Substitutions in a nanobody directed at a Micrococcales DUF1269 protein

The starting design was a 116-residue nanobody modelled against a DUF1269 domain-containing protein from Micrococcales, possibly a single domain of it. Every structure and outcome here was computed, and none rests on a binding measurement.

Target: MLGDVAFVVVELRSAYPGPPVLEPLLRQVEDGTLRVLDFLVVRRDAAEGHRITEVDGDDFSLAGLPLYAPGLISLDDVRHFLPWVPPGAVAAVILVEQRWDIRFIREVEDAGDRILATQAIPSAVANAALVATLGTSP

Starting nanobody: EVQLVESGGGLVQAGGSLRLFCAASGFTVKNQNIAWLRQAPGKRREWVALILRLGNTKYADSVKDRFTISRDNAKNTVSLQMNSLKPEDTAIYFCARITLVGKFLWGQGTQVTVSS

Modelled complex:
Amino acid sequence: MLGDVAFVVVELRSAYPGPPVLEPLLRQVEDGTLRVLDFLVVRRDAAEGHRITEVDGDDFSLAGLPLYAPGLISLDDVRHFLPWVPPGAVAAVILVEQRWDIRFIREVEDAGDRILATQAIPSAVANAALVATLGTSP
Amino acid sequence: EVQLVESGGGLVQAGGSLRLFCAASGFTVKNQNIAWLRQAPGKRREWVALILRLGNTKYADSVKDRFTISRDNAKNTVSLQMNSLKPEDTAIYFCARITLVGKFLWGQGTQVTVSS
Repeated sequence: MLGDVAFVVVELRSAYPGPPVLEPLLRQVEDGTLRVLDFLVVRRDAAEGHRITEVDGDDFSLAGLPLYAPGLISLDDVRHFLPWVPPGAVAAVILVEQRWDIRFIREVEDAGDRILATQAIPSAVANAALVATLGTSP
Repeated sequence: EVQLVESGGGLVQAGGSLRLFCAASGFTVKNQNIAWLRQAPGKRREWVALILRLGNTKYADSVKDRFTISRDNAKNTVSLQMNSLKPEDTAIYFCARITLVGKFLWGQGTQVTVSS
């Protein structure tokens, strides 16, 4: 069962993903606050700026970062982000799922208390309710 | 024009086999997420099989071990091999190109009828 899912597109400073991208992701995964569903690297062609291609996954390492839905990002999804990727640039396209509650639940239960329930509320619903609660309407 | 066209449907006896094809034009199936779905009369469209960008596959529990999805990049097709067919497999079968950020591209469908 999936929680909130988001794309994160990161321009890379080198030809391949390295510690500046991978270490923060690994930290979040180890903390149980995030799952990485899929991760791919793309290059936008400098001369043919409409062209964006996937860098072969065999050409780089994810340093043991687990992927929970490898292949879920399609090429059409990548092309959606084309306007944000500078011509000639290399970018990581990352699909993440937020899982903040796992570490919290474990730590509370290790301390001897018990979590009885959790319930996710989509951010759009929460924001709408907050505006209504504040009562700032004329 | 970008489209998907299904073929290979027909009438088959229970226990038999059938192979469906999904031909893409206007784009290549390589590195795309392609699914087979089906819709029986009076029922909602349900997913059947999925082949993802990396070639990995997923199946609905109802067809697991009986159906196999595969991709042929040279012919620009995705196929669905259906074995051990049951009357409950009777449906219109659709292929679709699946995206997270856009609309699915649907084929027109091909009828599969499994007689008891």

Numbering is sequential along each chain and follows no antibody scheme. The nanobody sat over the target's Pro70–Ser74 loop and the helix after it. Binder Asn33 in CDR1 and Arg53 and Asn56 in CDR2 hydrogen-bonded to the loop's backbone, and Arg53 also formed salt bridges with target Asp38 and Glu54. In CDR3, Arg97 paired with target Asp76, while Leu100 and Val101 lay against target Phe7 and its neighbours. Each variant was made from, and compared with, the reference, meaning the best design up to that point.

Variant 1. The substitution p.Val101Ile was predicted to roughly match the reference. In CDR3, valine had rested on target Phe7, Asp77 and His80. The longer isoleucine reached Phe81 but gave up the packing on Asp77, keeping the backbone hydrogen bond to it. The exchange seemed about even, and valine stayed.

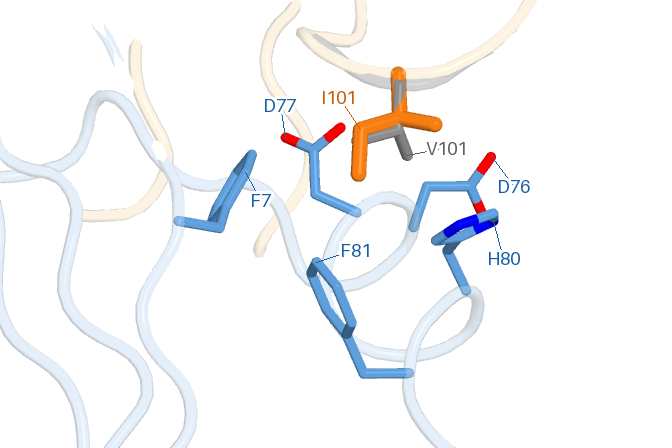
Close-up of p.Val101Ile near target Phe7, Asp77, His80 and Phe81, with the old side chain gray, the new one orange and target residues blue. In every panel, a dashed line is a polar contact in that particular model; the text counts only contacts that most of the models share.

Variant 2. After p.Asn33Lys/p.Leu52Lys, the binder was expected to bind more loosely. Asn33 had hydrogen-bonded to the backbone of target Gly71 and Leu72, and Leu52 had leaned on the same residues. The variant could not be placed reliably and was dropped. Long, charged side chains may fit poorly against this uncharged loop.

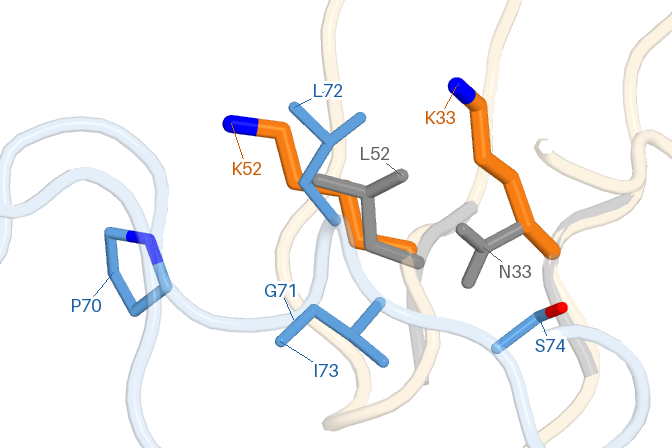
p.Asn33Lys/p.Leu52Lys laid onto the earlier pose, beside target Pro70 to Ser74.

Variant 3. With p.Arg53Leu/p.Val101Glu engineered in, the nanobody became a looser predicted partner. No trustworthy pose emerged, and the reference stood. Leucine could not replace the arginine's salt bridges to target Asp38 and Glu54, and glutamate would have brought negative charge close to target Asp77 and Phe7. Either could have been responsible.

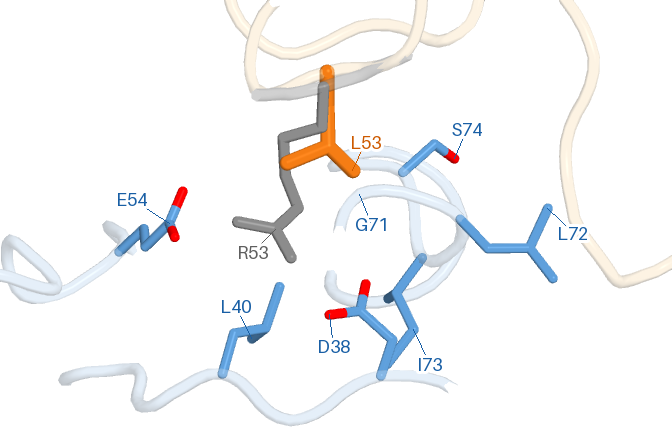
p.Arg53Leu laid onto the earlier pose, near target Asp38, Leu40, Glu54 and Gly71.

Variant 4. Predicted affinity following p.Thr99Ser turned out higher. Threonine in CDR3 had only packed against target Asp76, whereas serine kept that contact and hydrogen-bonded to both Asp76 and Asp77. Losing the methyl group may have let the hydroxyl turn toward these acidic helix residues. This became the reference.

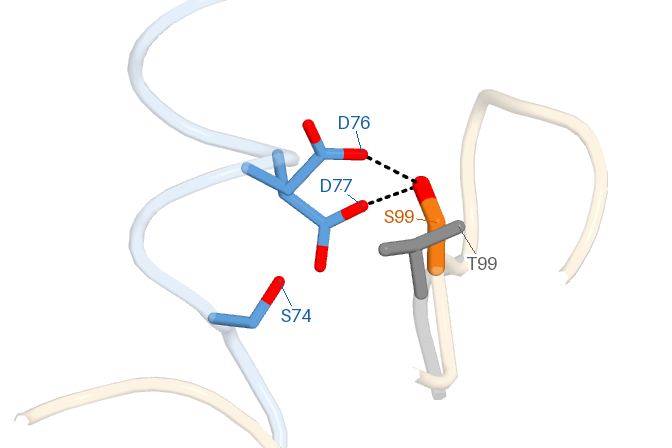
p.Thr99Ser with target Ser74, Asp76 and Asp77.

Variant 5. The pair p.Arg53Leu/p.Val101Phe underperformed the reference by a wide computed margin. Its placement was uncertain, and it was discarded. The arginine's salt bridges were again forfeited, and phenylalanine may have been too large for valine's place among target Phe7, Asp77, His80 and Phe81. Those effects could not be separated.

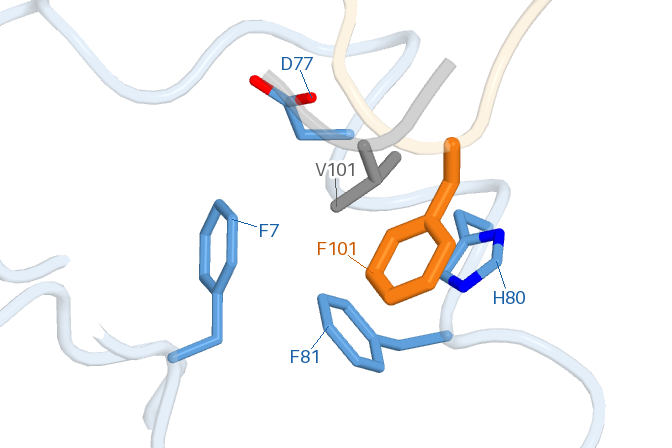
p.Val101Phe laid onto the earlier pose, among target Phe7, Asp77, His80 and Phe81.

Variant 6. After p.Gln32Tyr/p.Leu54Asn, binding was predicted to loosen. Gln32 in CDR1 had only grazed the target, while tyrosine packed on Leu75 and Asp76 and hydrogen-bonded to Arg79. Asn54 traded leucine's packing on target Pro70 and Gly71 for a hydrogen bond to the Pro70 backbone. Elsewhere, binder Asn31 lost its backbone bond to Leu75, Asn33 its contact with Ser74, and Arg53 its salt bridge to Asp38. These losses probably outweighed the gains, and neither substitution was kept.

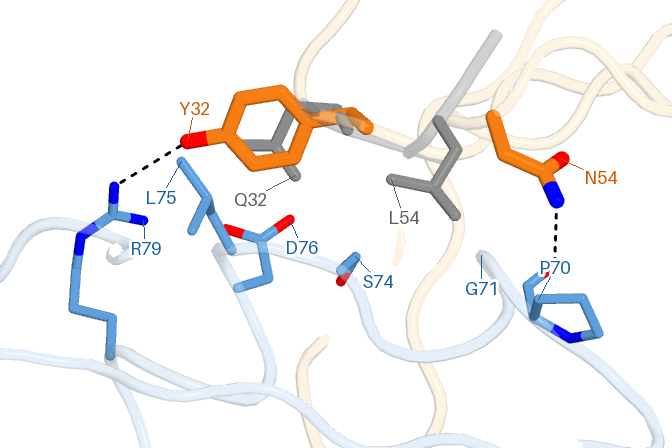
p.Gln32Tyr/p.Leu54Asn with target Pro70, Gly71, Leu75, Asp76 and Arg79.

Variant 7. Building in p.Arg53Phe/p.Ser99His gave the target a much looser predicted partner. No dependable pose was found, and the pair was dropped. An aromatic ring offered no charge to target Asp38 and Glu54, and histidine was a bulky replacement for the serine hydroxyl beside Asp76 and Asp77.

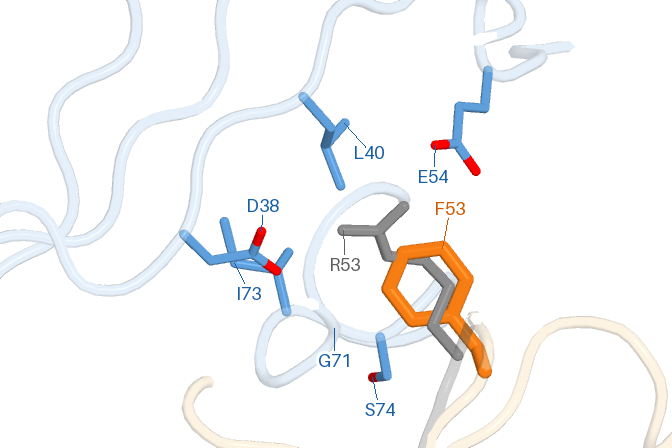
p.Arg53Phe laid onto the earlier pose, near target Asp38, Leu40 and Glu54.

Variant 8. Computed affinity following p.Ile98Ser came out far lower. The variant had no reliable pose, yet isoleucine had only brushed target Ser74, so the contacts did not explain the result. Its hydrophobic side chain may have supported the shape of CDR3 from within the nanobody. Ile98 stayed.

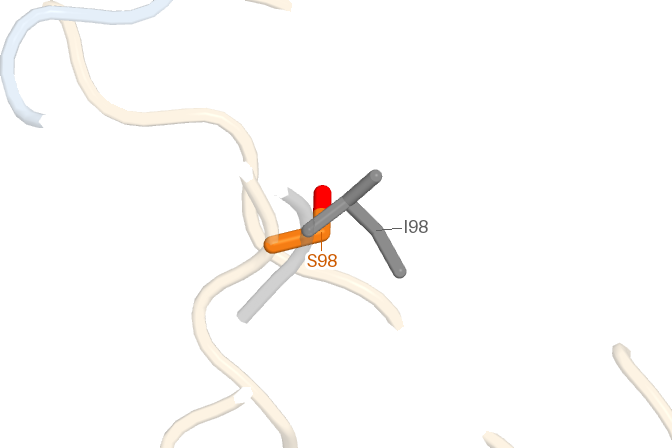
p.Ile98Ser, with no target residue close enough to be drawn.

Variant 9. The combination p.Asn33Leu/p.Arg53Leu was predicted to fall far short of the reference. It removed both the amide that had bonded to the target loop and the charge that had engaged Asp38 and Glu54. The model gave no convincing placement, and the pair was set aside. Loss of Arg53, shared with other poor variants, was the stronger suspect.

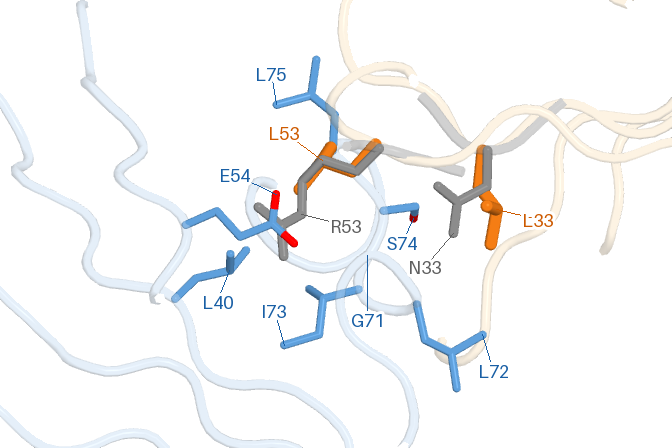
p.Asn33Leu/p.Arg53Leu near target Leu40, Glu54 and Gly71 to Leu75.

Variant 10. After p.Leu54Phe, the modelled binder likely bound more loosely. The ring covered target Pro70 and Gly71 just as leucine had, but the neighbouring contacts lost in variant 6 disappeared again, including the salt bridge from binder Arg53 to target Asp38. Since both asparagine and phenylalanine came with these losses, leucine's shape may have helped seat CDR1 and CDR2. It was retained.

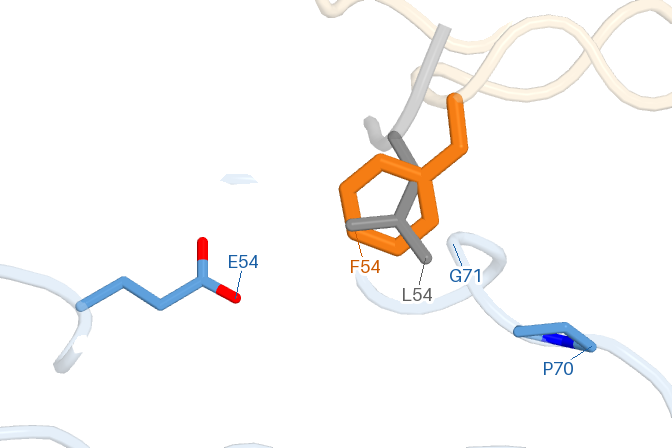
p.Leu54Phe with target Glu54, Pro70 and Gly71.

Variant 11. With p.Ser99Ala/p.Leu100Thr introduced, the nanobody was predicted to be a looser partner. Alanine lacked the hydroxyl that had bonded to target Asp76 and Asp77. Leu100 had packed on target Phe7, Leu72, Asp77 and Leu95, whereas the smaller, more polar threonine kept only Phe7 and the backbone bond to Asp77. Binder Asn31 and Arg53 also lost backbone bonds to Leu75 and Gly71. Both substitutions plausibly contributed, and neither was kept.

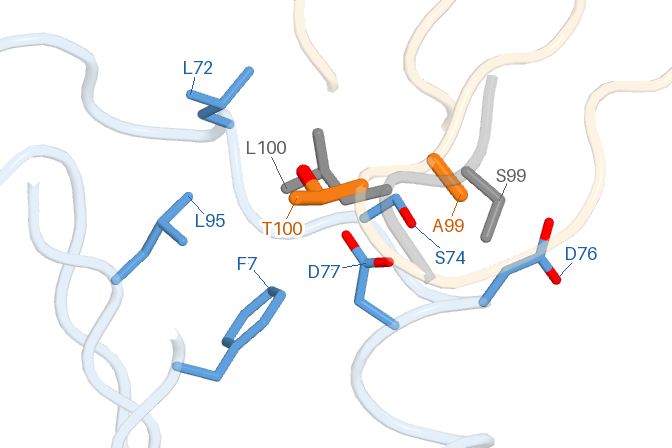
p.Ser99Ala/p.Leu100Thr with target Phe7, Leu72, Asp76, Asp77 and Leu95.

Variant 12. Predicted affinity following p.Asn33Leu/p.Leu100Val turned out higher. Leu33 gave up the hydrogen bonds to the target loop and packed on Leu72 and Ser74. Val100, shaped like threonine but nonpolar, preserved all of leucine's contacts. Binder Arg97 gained packing on Asp76, although Leu52 left Leu72 and Ser99 lost its hydrogen bonds. A better hydrophobic fit around target Leu72 may have compensated, but neither substitution could be credited alone. The pair became the reference, suggesting that Leu33 had not been the main problem in variant 9.

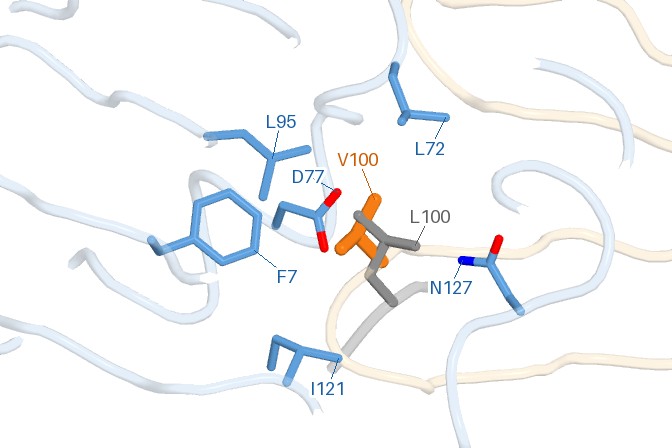
p.Leu100Val near target Phe7, Leu72, Leu95 and Ile121, with the old binder laid onto the new pose.

Variant 13. The pair p.Gln32Leu/p.Val101Ile outperformed the reference in the prediction. Leu32 exchanged a hydrogen bond to target Asp76 for packing on Leu75. Ile101 kept valine's contacts and extended to target Phe81 and Gln119. Binder Arg53 gained packing on Ile73, while Arg97 lost its packing on Asp76. Isoleucine alone had made little difference in variant 1, so the gain could have come from Leu32, the altered background or both. This became the reference.

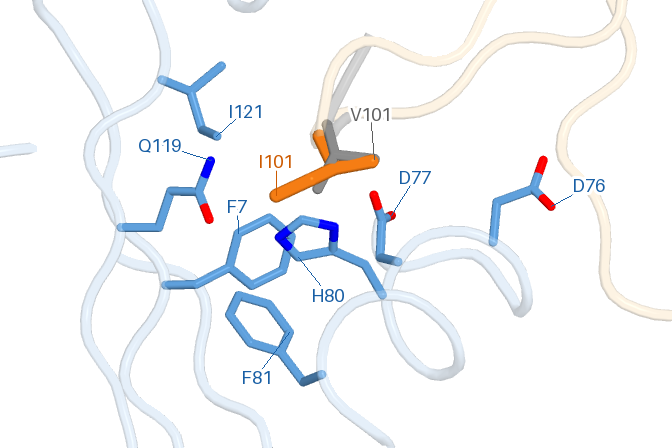
p.Val101Ile with target Phe7, Asp77, His80, Phe81 and Gln119.

Variant 14. After p.Ile98Thr/p.Ile101Val, looser binding was expected. Threonine, like isoleucine, hardly met target Ser74 and Asp76. Val101 no longer reached target Gln119, and binder Arg53 lost its packing on Ile73. Reduced packing may have mattered, as may a polar residue at 98, consistent with the serine result. Both isoleucines stayed.

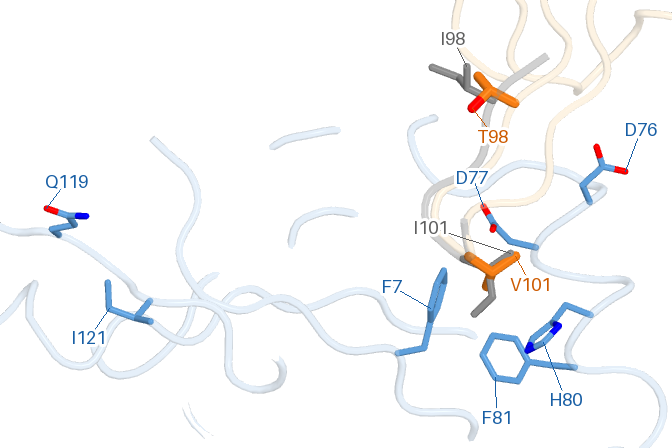
p.Ile98Thr/p.Ile101Val with target Phe7, Asp76, His80, Phe81 and Gln119.

Variant 15. Engineering in p.Arg53Asn/p.Leu54Met made the nanobody a far looser predicted partner. Its pose could not be settled, and it was discarded. Asparagine, though polar, had neither the reach nor the charge to bridge to target Asp38 and Glu54. The effect of methionine in leucine's place over Pro70 and Gly71 could not be judged separately.

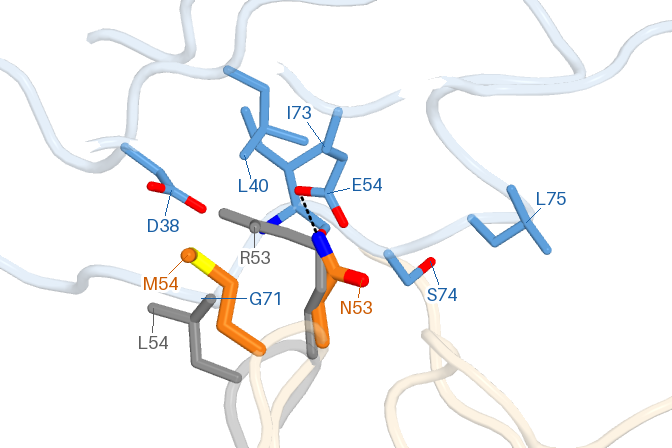
p.Arg53Asn/p.Leu54Met near target Asp38, Leu40, Glu54 and Gly71.

Variant 16. Modelled affinity following p.Ile101Ser/p.Gly102Leu was lower. Ser101 added a hydrogen bond to target Asp77 and still touched His80, but lost packing on Phe7, Asp77, Phe81 and Gln119. Gly102 had only skimmed target Val125, while leucine packed on Asp76 and His80. The new contacts apparently did not make up for vacating the aromatic patch, and the reference stood.

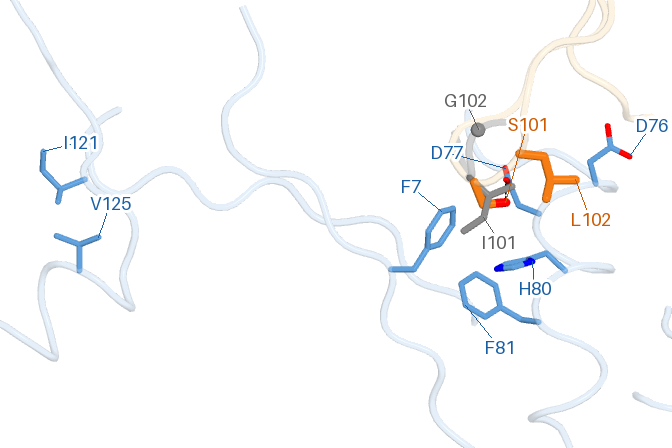
p.Ile101Ser/p.Gly102Leu with target Phe7, Asp76, Asp77, His80, Phe81 and Val125.

Variant 17. The combination p.Leu32Gln/p.Leu33Phe was computed to underperform the reference badly. Gln32 swapped packing on target Leu75 for a hydrogen bond to the Asp76 backbone. Phe33 kept Leu72 but lost Ser74, and binder Ile101 lost its packing on Asp77. Glutamine at 32 had been present in earlier references, so the bulky ring was the likelier cause of so large a drop, though it was not tested alone. Both leucines stayed.

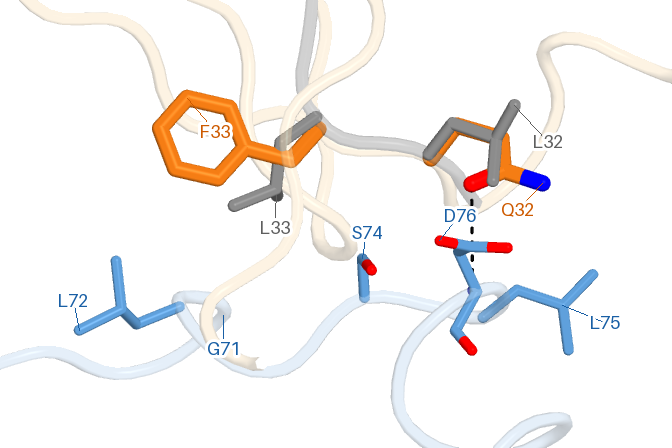
p.Leu32Gln/p.Leu33Phe with target Leu72, Ser74, Leu75 and Asp76.

Variant 18. After p.Leu33Val/p.Val100Phe, the binder was predicted to bind far more loosely. Val33 packed on target Ser74 and made a backbone hydrogen bond to it, but no longer reached Leu72. Phe100 kept target Phe7, Leu72 and Leu95 and exchanged Ile121 for Val5, while binder Ser99 regained a hydrogen bond to Asp77. These modest changes did not readily explain the size of the loss, though the ring may have crowded its site. The pair was not kept.

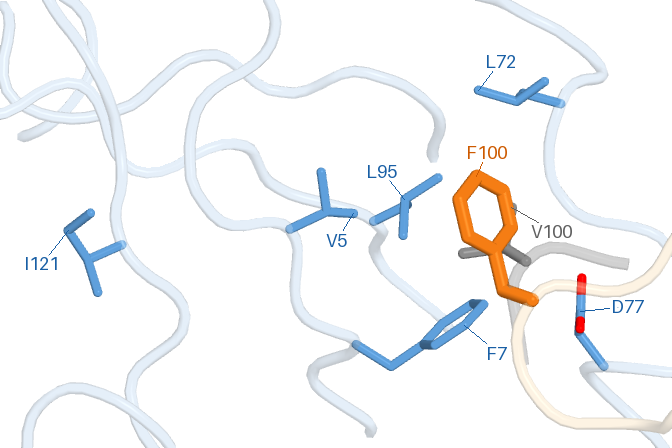
p.Val100Phe with target Val5, Phe7, Leu72, Leu95 and Ile121.

The best design overall was variant 13, carrying p.Gln32Leu/p.Asn33Leu/p.Thr99Ser/p.Leu100Val/p.Val101Ile relative to the start. It was predicted to bind far better than the starting nanobody, with moderate confidence in the modelled interface, which also included framework Trp47 against target Ala132.

Final nanobody: EVQLVESGGGLVQAGGSLRLFCAASGFTVKNLLIAWLRQAPGKRREWVALILRLGNTKYADSVKDRFTISRDNAKNTVSLQMNSLKPEDTAIYFCARISVIGKFLWGQGTQVTVSS

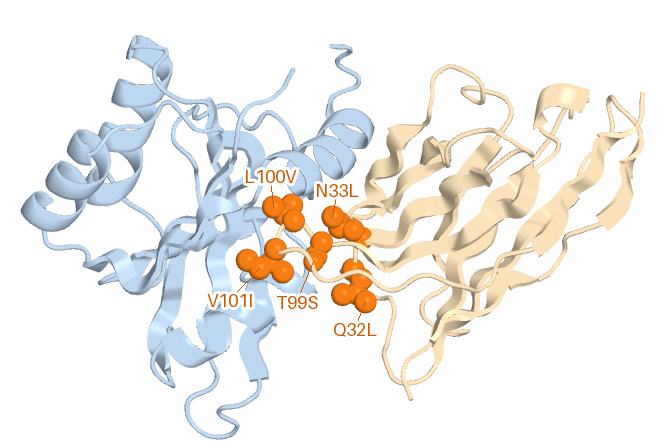
The whole final complex, with the target pale blue, the binder pale orange and side chains that differ from the start shown as orange spheres.

Against this target, the predictions favored a charged anchor beside well-fitted aliphatic side chains. Binder Arg53 paired with target Asp38 and Glu54 and held the loop backbone, and every variant lacking it fared worse, although each carried another substitution. Binder Asn31, Asn56 and Arg97, never varied, supplied polar links to target Leu75, Pro70 and Asp76. Leucines were favored at binder positions 32 and 33, over target Leu75, Leu72 and Ser74, and at 52 and 54, over Gly71 and Pro70. In CDR3, the models preferred isoleucine at 98 despite its slight contact, a small serine at 99, valine at 100 against target Phe7, Leu72, Leu95 and Ile121, and isoleucine at 101 against Phe7, His80 and Phe81.

The clearest things to avoid, each tested alone, were serine at binder position 98 and phenylalanine at 54. Paired substitutions also argued against aromatic rings at 33, 100 and 101, lysines facing the target loop, and polar side chains at 100 and 101. A new hydrogen bond was not enough for a predicted gain when it came at the cost of this hydrophobic packing.